Student: What is the target, and how does the starting design sit on it?

Tutor: The target is Spc25, a subunit of the kinetochore Ndc80 complex, and the design is an 82-residue minibinder.

Target: MAQKQVTQLELKRDRLARKSDALVENIENLESQLDEQGKLEARREEINADLEELRTCIERIEREAIEAFNMHMETVVDLLDYGNLARIWLEYRNPDGRRDATFELHVTHQTGDGTTYEDSVTHLSESEREVTGLVLALAGYLVHDVHEEIPFILLDSLGAIDSERIAQLVEYLEEYATYIVVALLPEDADALNEEYQRITAI

Starting design: DEEIIEELLKDENRVIVFSDDNAEKAIAQIEKYIKKNGGNSEGAFKIFELLIEVQRGFRSGDEDDFDEFIDKLIKLPLEKIS

Computed backbone of the complex, before any changes:
């Protein structure tokens, strides 16, 4: 009688001991997971801080590039003196607070009475678009110091520009690039310095 | 088909004027010369090619094409950082 009750109590004790051991193991596993979560959260915060620093640096570089672009475009537009085209400039835009900035191109005309107005690039004539493209391309060449690695400036699509203005532009660009290569109709080339090498056949 | 550009550079010709109908051939020789002389950064060559595209390509009137050119011109130096 008493031995049977002792045996049943011992079996119950052994079951409870096994449950206790399993719970202890589960607690240890959960504690280890919480420690690992804490480490991962700290690393996530570190990575997010590094990303924000990089985003700030990229924005600064982009704004500085736009300022340099606008300076060079102002100089080139003044040299070309093309029609009523008064200004070509870039605006840095981040309207939604996104990290992907956009750069908006603005074109300004000035009438004979000094009135200025902004126009859409899509409303420009084909010749005005070609001049705009030339101005933007030359500013890109100068901003990126391409002449330090590739010693050439190539000028093409100059048909809309007065040949005396082309001569002034070439003289300006000699300050930057070692070699200037110009594609011109023969009648336009006559305005350039006679000492420039002319190639009529390749 | 010799390298007319390379010979002109040896003679210290800083400004070279091509007739308009030779422009494509002149560009091809310049690009060949740039590739042959190695050491130029891939970024600088991309900008050089983009400058040619921009000079020729502003005819579409589509603002998205202009935005693409501008984005490339400003962001190409960032691609060189790696």
């Amino acid at each position: 009688m008493a031995q049977k009750q002792v045996t049943q109590l011992e079996l119950k004790r052994d079951r409870l001991a096994r449950k206790s051991d399993a719970l202890v193991e589960n607690i240890e596993n959960l504690e280890s997971q919480l420690d690992e979560q804490g480490k991962l959260e700290a690393r996530r915060e570190e990575i997010n801080a590094d990303l924000e620093e990089l985003r700030t640096c990229i924005e600064r570089i982009e704004r500085e590039a736009i300022e340099a672009f606008n300076m060079h475009m102002e100089t080139v537009v003044d040299l070309l003196d093309y029609g009523n085209l008064a200004r070509i400039w870039l605006e840095y835009r981040n309207p939604d607070g996104r990290r992907d900035a956009t750069f908006e191109l603005h074109v300004t005309h000035q009438t004979g009475d000094g009135t200025t107005y902004e126009d859409s690039v899509t409303h420009l004539s084909e010749s005005e678009r070609e001049v705009t493209g030339l101005v933007l391309a030359l500013a890109g060449y100068l901003v990126h110091d391409v002449h330090e690695e590739i010693p050439f400036i190539l000028l093409d699509s100059l048909g809309a520009i007065d040949s005396e203005r082309i001569a002034q532009l070439v003289e300006y660009l000699e300050e930057y690039a070692t070699y200037i290569v110009v594609a011109l109709l023969p009648e336009d080339a006559d305005a350039l310095n006679e000492e420039y090498q002319r190639i009529t056949a390749i | 088909d010799e390298e007319i550009i390379e010979e002109l550079l040896k003679d210290e010709n800083r400004v070279i004027v091509f007739s308009d109908d030779n422009a494509e051939k002149a560009i091809a020789q310049i690009e060949k010369y740039i590739k042959k002389n190695g050491g130029n950064s891939e970024g600088a060559f991309k900008i050089f090619e983009l400058l040619i595209e921009v000079q020729r390509g502003f005819r579409s009137g589509d603002e998205d094409d202009f935005d693409e050119f501008i984005d490339k011109l400003i962001k190409l130096p960032l691609e060189k950082i790696s």

All structures here are computed, and each change in binding is a prediction that no measurement has confirmed. The binder's strand, Val15 to Phe18, pairs with the target's backbone between Ile180 to Leu184 on one side and Gln197 to Ile199 on the other. Its first two helices cover target Phe152 and Ile202. The third lies along target Arg129 to Tyr141, and the fourth reaches target Phe69, Leu90 and Phe103. This is our first template, the design that receives edits until a better one replaces it.

Student: What do Tyr33Met and Ile74Val do to the binder?

Tutor: They are predicted to be tolerated, leaving the template in place. Met33 rests on target Phe152 as tyrosine did. The shorter Val74 keeps target Ile66 and Phe103 but no longer reaches Phe69 or Leu90, so this hydrophobic patch may not need filling completely.

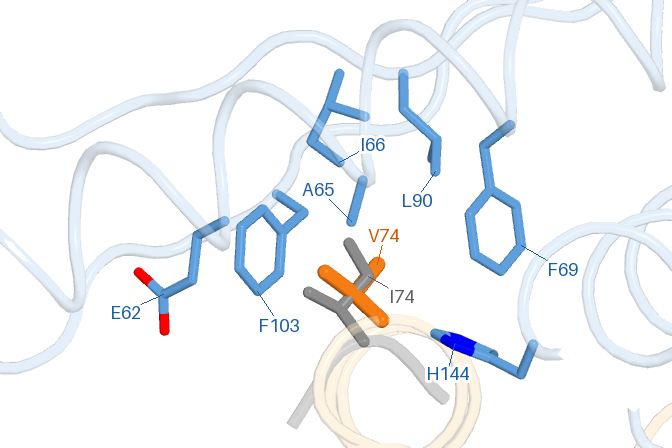
Ile74Val near target Ile66, Phe69, Leu90 and Phe103, with the old side chain gray, the new one orange and the target's residues blue. Dashes in these pictures mark polar contacts in a single prediction; the text follows the consensus of the predictions, so the two can differ.

Student: And Asn13Ser with Ile70Thr?

Tutor: Predicted binding is essentially unchanged, and the template stays. Asn13 packed on target Gln197, and Ile70 on target Leu90 and Leu105. The smaller replacements only graze these residues, which suggests that neither contact is decisive.

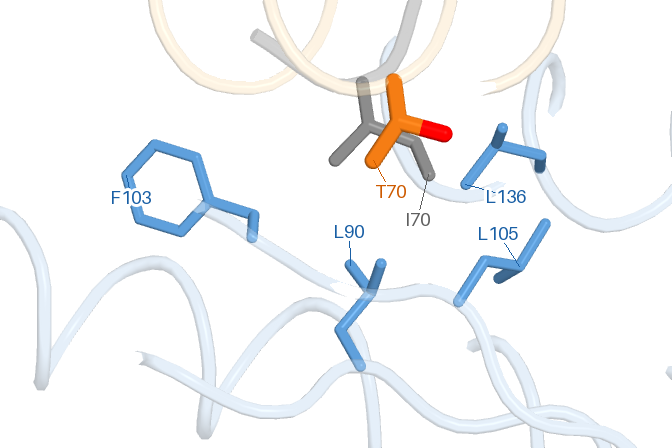
Ile70Thr beside target Leu90, Phe103, Leu105 and Leu136.

Student: What about Ser41His and Arg59Gln?

Tutor: That design is predicted to bind more weakly. His41 preserves the hydrogen bond to target Glu149. Gln59 gains one to target Ser157 but gives up arginine's salt bridges with target Glu126 and Glu130. Removing a positive charge from this acidic patch is the likelier cost, though the edits are not separated.

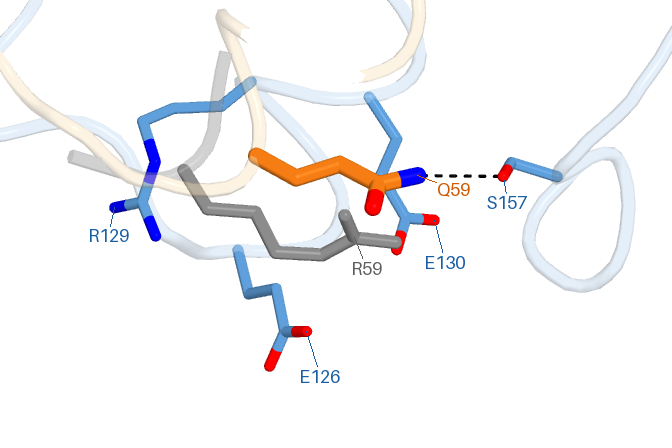
Arg59Gln among target Glu126, Arg129, Glu130 and Ser157.

Student: Suppose we combine Arg14Lys, Asp20Pro, Asn22Asp and Lys80Arg.

Tutor: The predicted effect is positive, and this becomes the template. Asp20 sat close to target Asp156, like charge against like. Proline removes that repulsion and adds packing on target Ala183, though it cannot donate the old backbone hydrogen bond to Leu184. Arg80 forms a salt bridge with target Glu149, which lysine hardly reached. Lys14 retains hydrogen bonds to the target backbone at Glu174 and Ala177, and Asp22 shifts its bond from target Thr200 to Ile202. No single edit can take the credit.

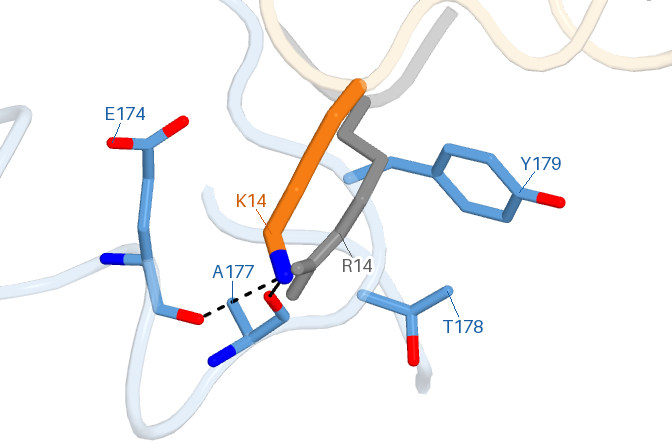
Arg14Lys beside target Glu174, Ala177, Thr178 and Tyr179.

Student: How do Asn13Phe, Ile16Lys, Gln55Tyr and Pro77Ser fare?

Tutor: They are predicted to be severely damaging. The binder cannot be placed with confidence, so only the old contacts offer clues. Gln55 hydrogen-bonded to the target backbone at Leu154 and Asp156, where a tyrosine ring may not fit. Lys16 would bring a charge to where isoleucine packed on target Ile199. Asn13 and Pro77 lay against target Gln197 and His144, and their replacement could matter too.

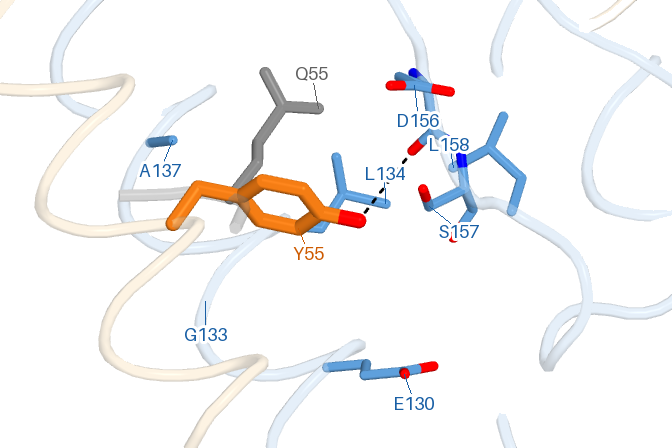
Gln55Tyr with target Leu134, Ala137, Asp156 and Ser157.

Student: What happens with Pro20Leu and Val54Phe?

Tutor: The binder is predicted to bind more weakly. Leu20 keeps proline's contacts and even restores the backbone bond to target Leu184. Val54 sat against target Gly133 and Ala137, while phenylalanine touches only Ala137. A large ring may fit poorly so close to that helix, or proline's rigidity may be missed.

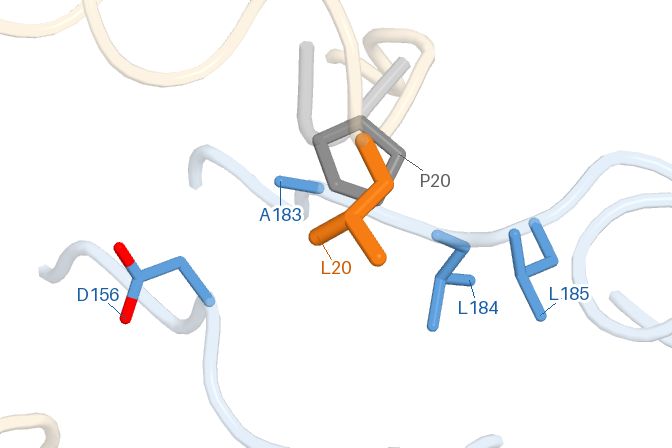
Pro20Leu near target Asp156, Ala183, Leu184 and Leu185.

Student: And Leu73Phe with Lys75Glu?

Tutor: The predicted effect is negative. Phe73 adds target Ala137 and Gly140 to leucine's contacts with Phe69 and Leu136, but its backbone loses a hydrogen bond to target His144. Glu75 drops lysine's packing on target Phe103 and puts an acid near target Glu62. Either change could outweigh the added packing.

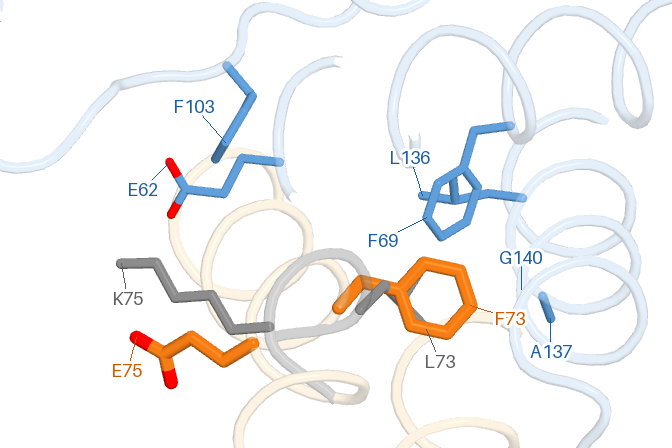
Leu73Phe and Lys75Glu with target Glu62, Phe69, Phe103 and Leu136.

Student: What comes of Leu9Glu and Ile34Trp?

Tutor: This design is predicted to bind more tightly, and both edits enter the template. Ile34 touched only target Phe152, whereas tryptophan spreads over Ile150, Pro151 and Phe152. Glu9 gives up leucine's packing on target Phe152 and Tyr179 and makes no lasting contact. The broad ring on a hydrophobic loop is the more plausible benefit, although it never appears without Glu9.

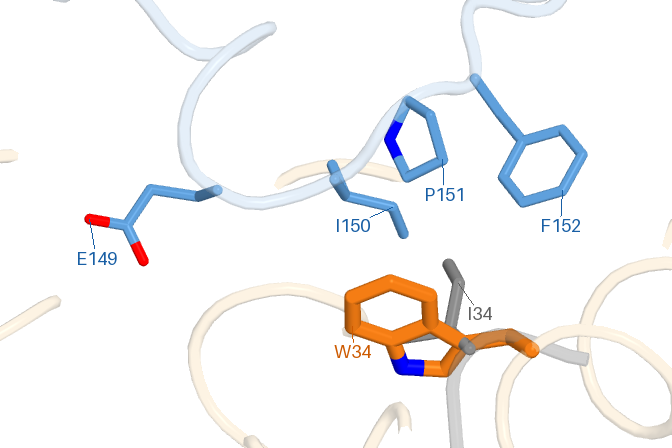
Ile34Trp against target Glu149, Ile150, Pro151 and Phe152.

Student: How about Leu73Met, Lys75Ala, Leu76Ile and Arg80Gly?

Tutor: Predicted binding holds level, so the template stands. Met73 reproduces leucine's contacts, including the bond to target His144. Ile76 still packs on His144 and adds target Gly140, while position 75 scarcely touches the target before or after. Gly80 loses the salt bridge to target Glu149, so that bridge seems dispensable here.

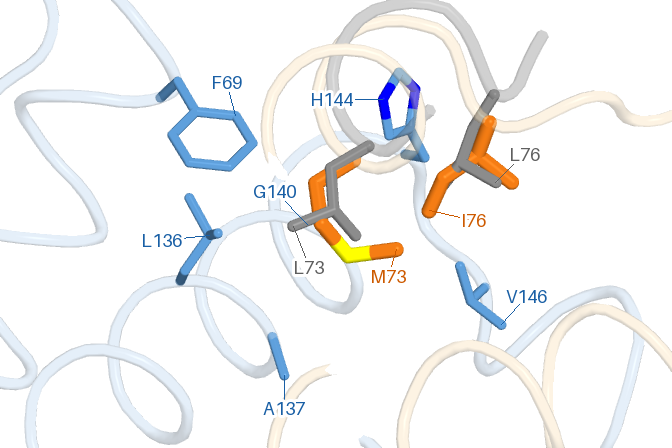
Leu73Met and Leu76Ile near target Phe69, Leu136, Gly140 and His144.

Student: What if we make Ile27Thr, Phe48Asn, Glu63Pro and Arg80His?

Tutor: The result is predicted to bind far more weakly. Phe48 covered target Ile150, Phe152, Ile153 and Leu154, and the small, polar asparagine keeps only Ile150. Pro63 loosens contact with target Thr122 and may disturb its own helix. Thr27 gains packing on target Leu154. His80 loses the salt bridge, but so did glycine, making Asn48 and Pro63 stronger suspects.

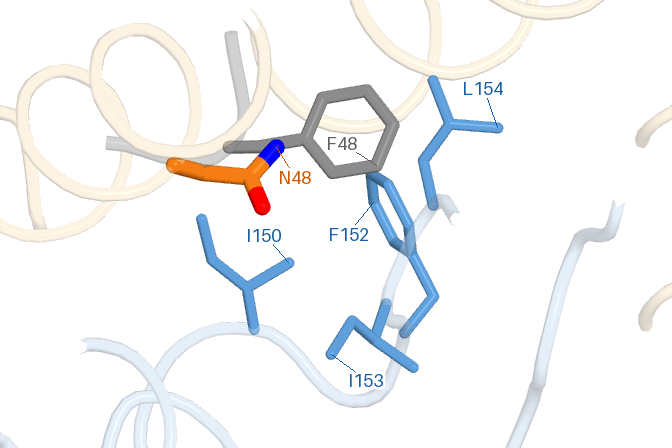
Phe48Asn with target Ile150, Phe152, Ile153 and Leu154.

Student: What do Ile30Trp and Lys75Arg bring?

Tutor: A strongly negative predicted effect. Arg75 looks favorable, gaining a salt bridge with target Glu62, a backbone bond to target Ala101 and packing on Phe103. But Ile30 fitted against target Phe152 and Val181, and tryptophan loses Val181. The binder's Glu3 and Asp22 also lose contacts with target Ile202, so the ring may be too big for this site.

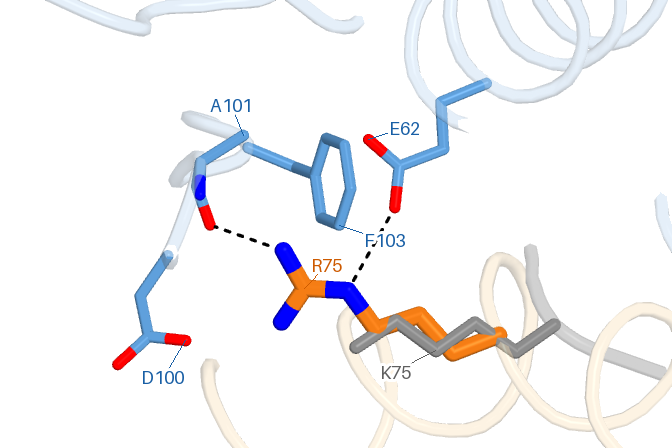
Lys75Arg near target Glu62, Asp100, Ala101 and Phe103.

Student: And Ile16Tyr with Asp22Lys?

Tutor: These are predicted to be tolerated, without displacing the template. Tyr16 keeps the strand's backbone bonds and packing on target Ile199, adding Tyr179 and Gln197. Lys22 still touches target Ile202 but loses the hydrogen bond. The changes may offset each other, or both may matter little.

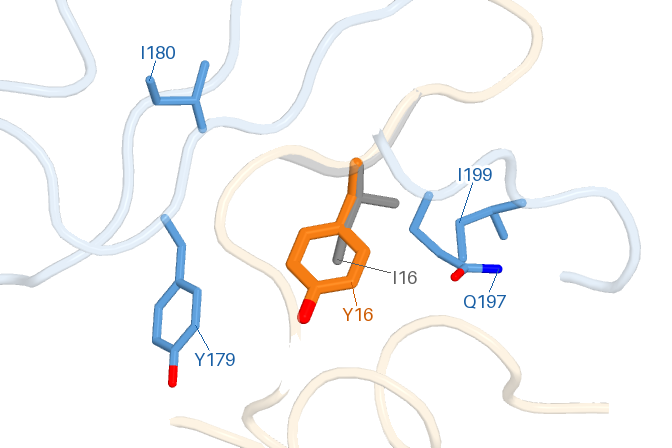
Ile16Tyr among target Tyr179, Ile180, Gln197 and Ile199.

Student: What about Glu7Gln and Ala26Ser?

Tutor: They are predicted to be highly damaging, which their own contacts do not explain. Gln7 packs on target Gln197 and Ile199 as glutamate did, and Ser26, like alanine, only brushes target Ile202. The binder's Glu3, Phe18 and Asp22 lose contacts with Ile202, but why is unclear.

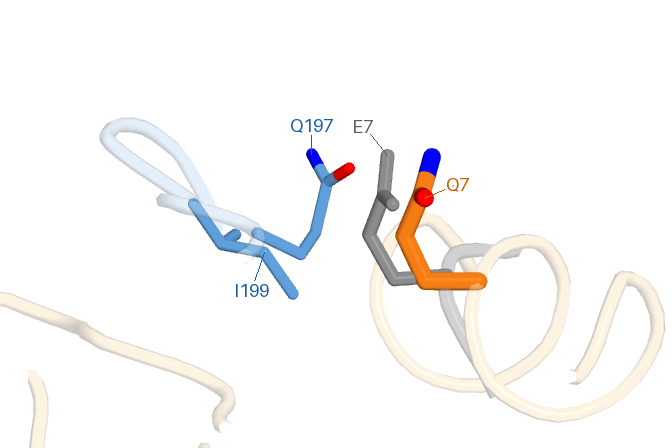
Glu7Gln beside target Gln197 and Ile199.

Student: How does the binder take Lys14Leu and Leu51Asn?

Tutor: It is predicted to bind more weakly. Leu14 keeps the backbone pairing with target Ile180, but loses lysine's hydrogen bond to Glu174 and its packing on Glu174 and Thr178. Asn51 still meets target Ala137 and Tyr141, now with a polar amide on a largely nonpolar surface. Both could contribute.

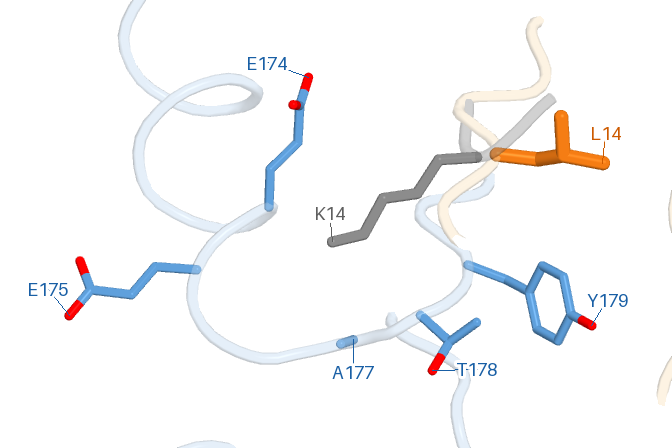
Lys14Leu near target Glu174, Ala177 and Thr178.

Student: And Glu3Arg, Asp22Asn, Phe48Met and Val54Leu?

Tutor: The predicted effect is large and negative. Met48 keeps target Phe152 and Leu154 but loses Ile150 and Ile153. Leu54 trades target Ala137 for Leu136, and the binder's neighboring Gln55 loses its bond to target Leu154. Arg3 adds packing on target Ala201, while Asn22 loses the bond to Ile202, as the tolerated lysine did. Positions 48 and 54 are plausible causes, since earlier designs altering them also fared worse.

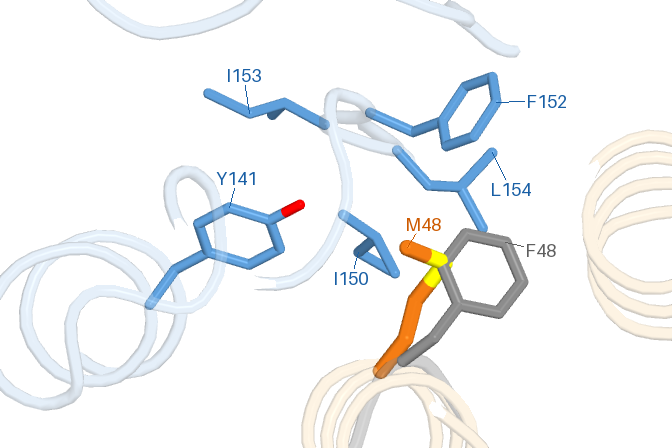
Phe48Met with target Tyr141, Ile150, Phe152, Ile153 and Leu154.

Student: Which design is best overall?

Tutor: The template carrying Leu9Glu, Arg14Lys, Asp20Pro, Asn22Asp, Ile34Trp and Lys80Arg. It is predicted to bind much more tightly than the start, with a confidently modelled interface.

Final design: DEEIIEELEKDENKVIVFSPDDAEKAIAQIEKYWKKNGGNSEGAFKIFELLIEVQRGFRSGDEDDFDEFIDKLIKLPLERIS

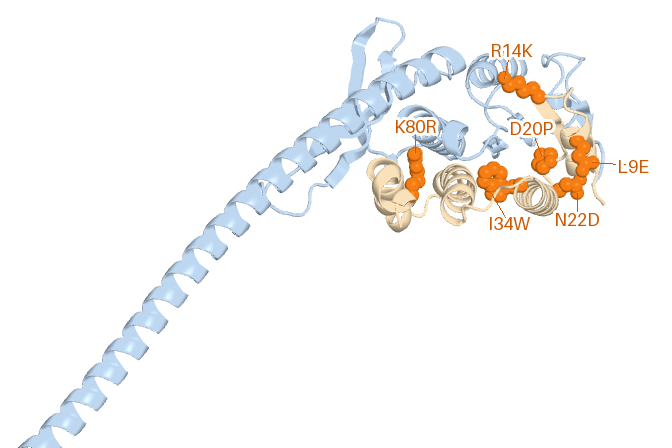
The whole final complex, with the target pale blue, the binder pale orange and side chains that differ from the start as orange spheres.

Student: So what does this target want from a binder?

Tutor: With the caution that edits always came in groups, the predictions favor a strand at binder positions 15 to 18, paired on both sides and flanked by hydrophobic packing. Around target Ile150 to Leu154, they favor tryptophan at binder position 34, phenylalanine at 48 and a compact isoleucine at 30. Against the target helix, they favor a small valine at 54 and a nonpolar leucine at 51, with Gln55 bonding to the nearby target backbone.

Lysine or arginine suits binder position 14, arginine at 59 complements target Glu130, and an uncharged proline at 20 suits the neighborhood of Asp156. Positions 70, 74 and 80 appear forgiving. The predictions argue against extra bulk at 30, 54 or 55, against losing the ring at 48, and against acids facing the target's acids.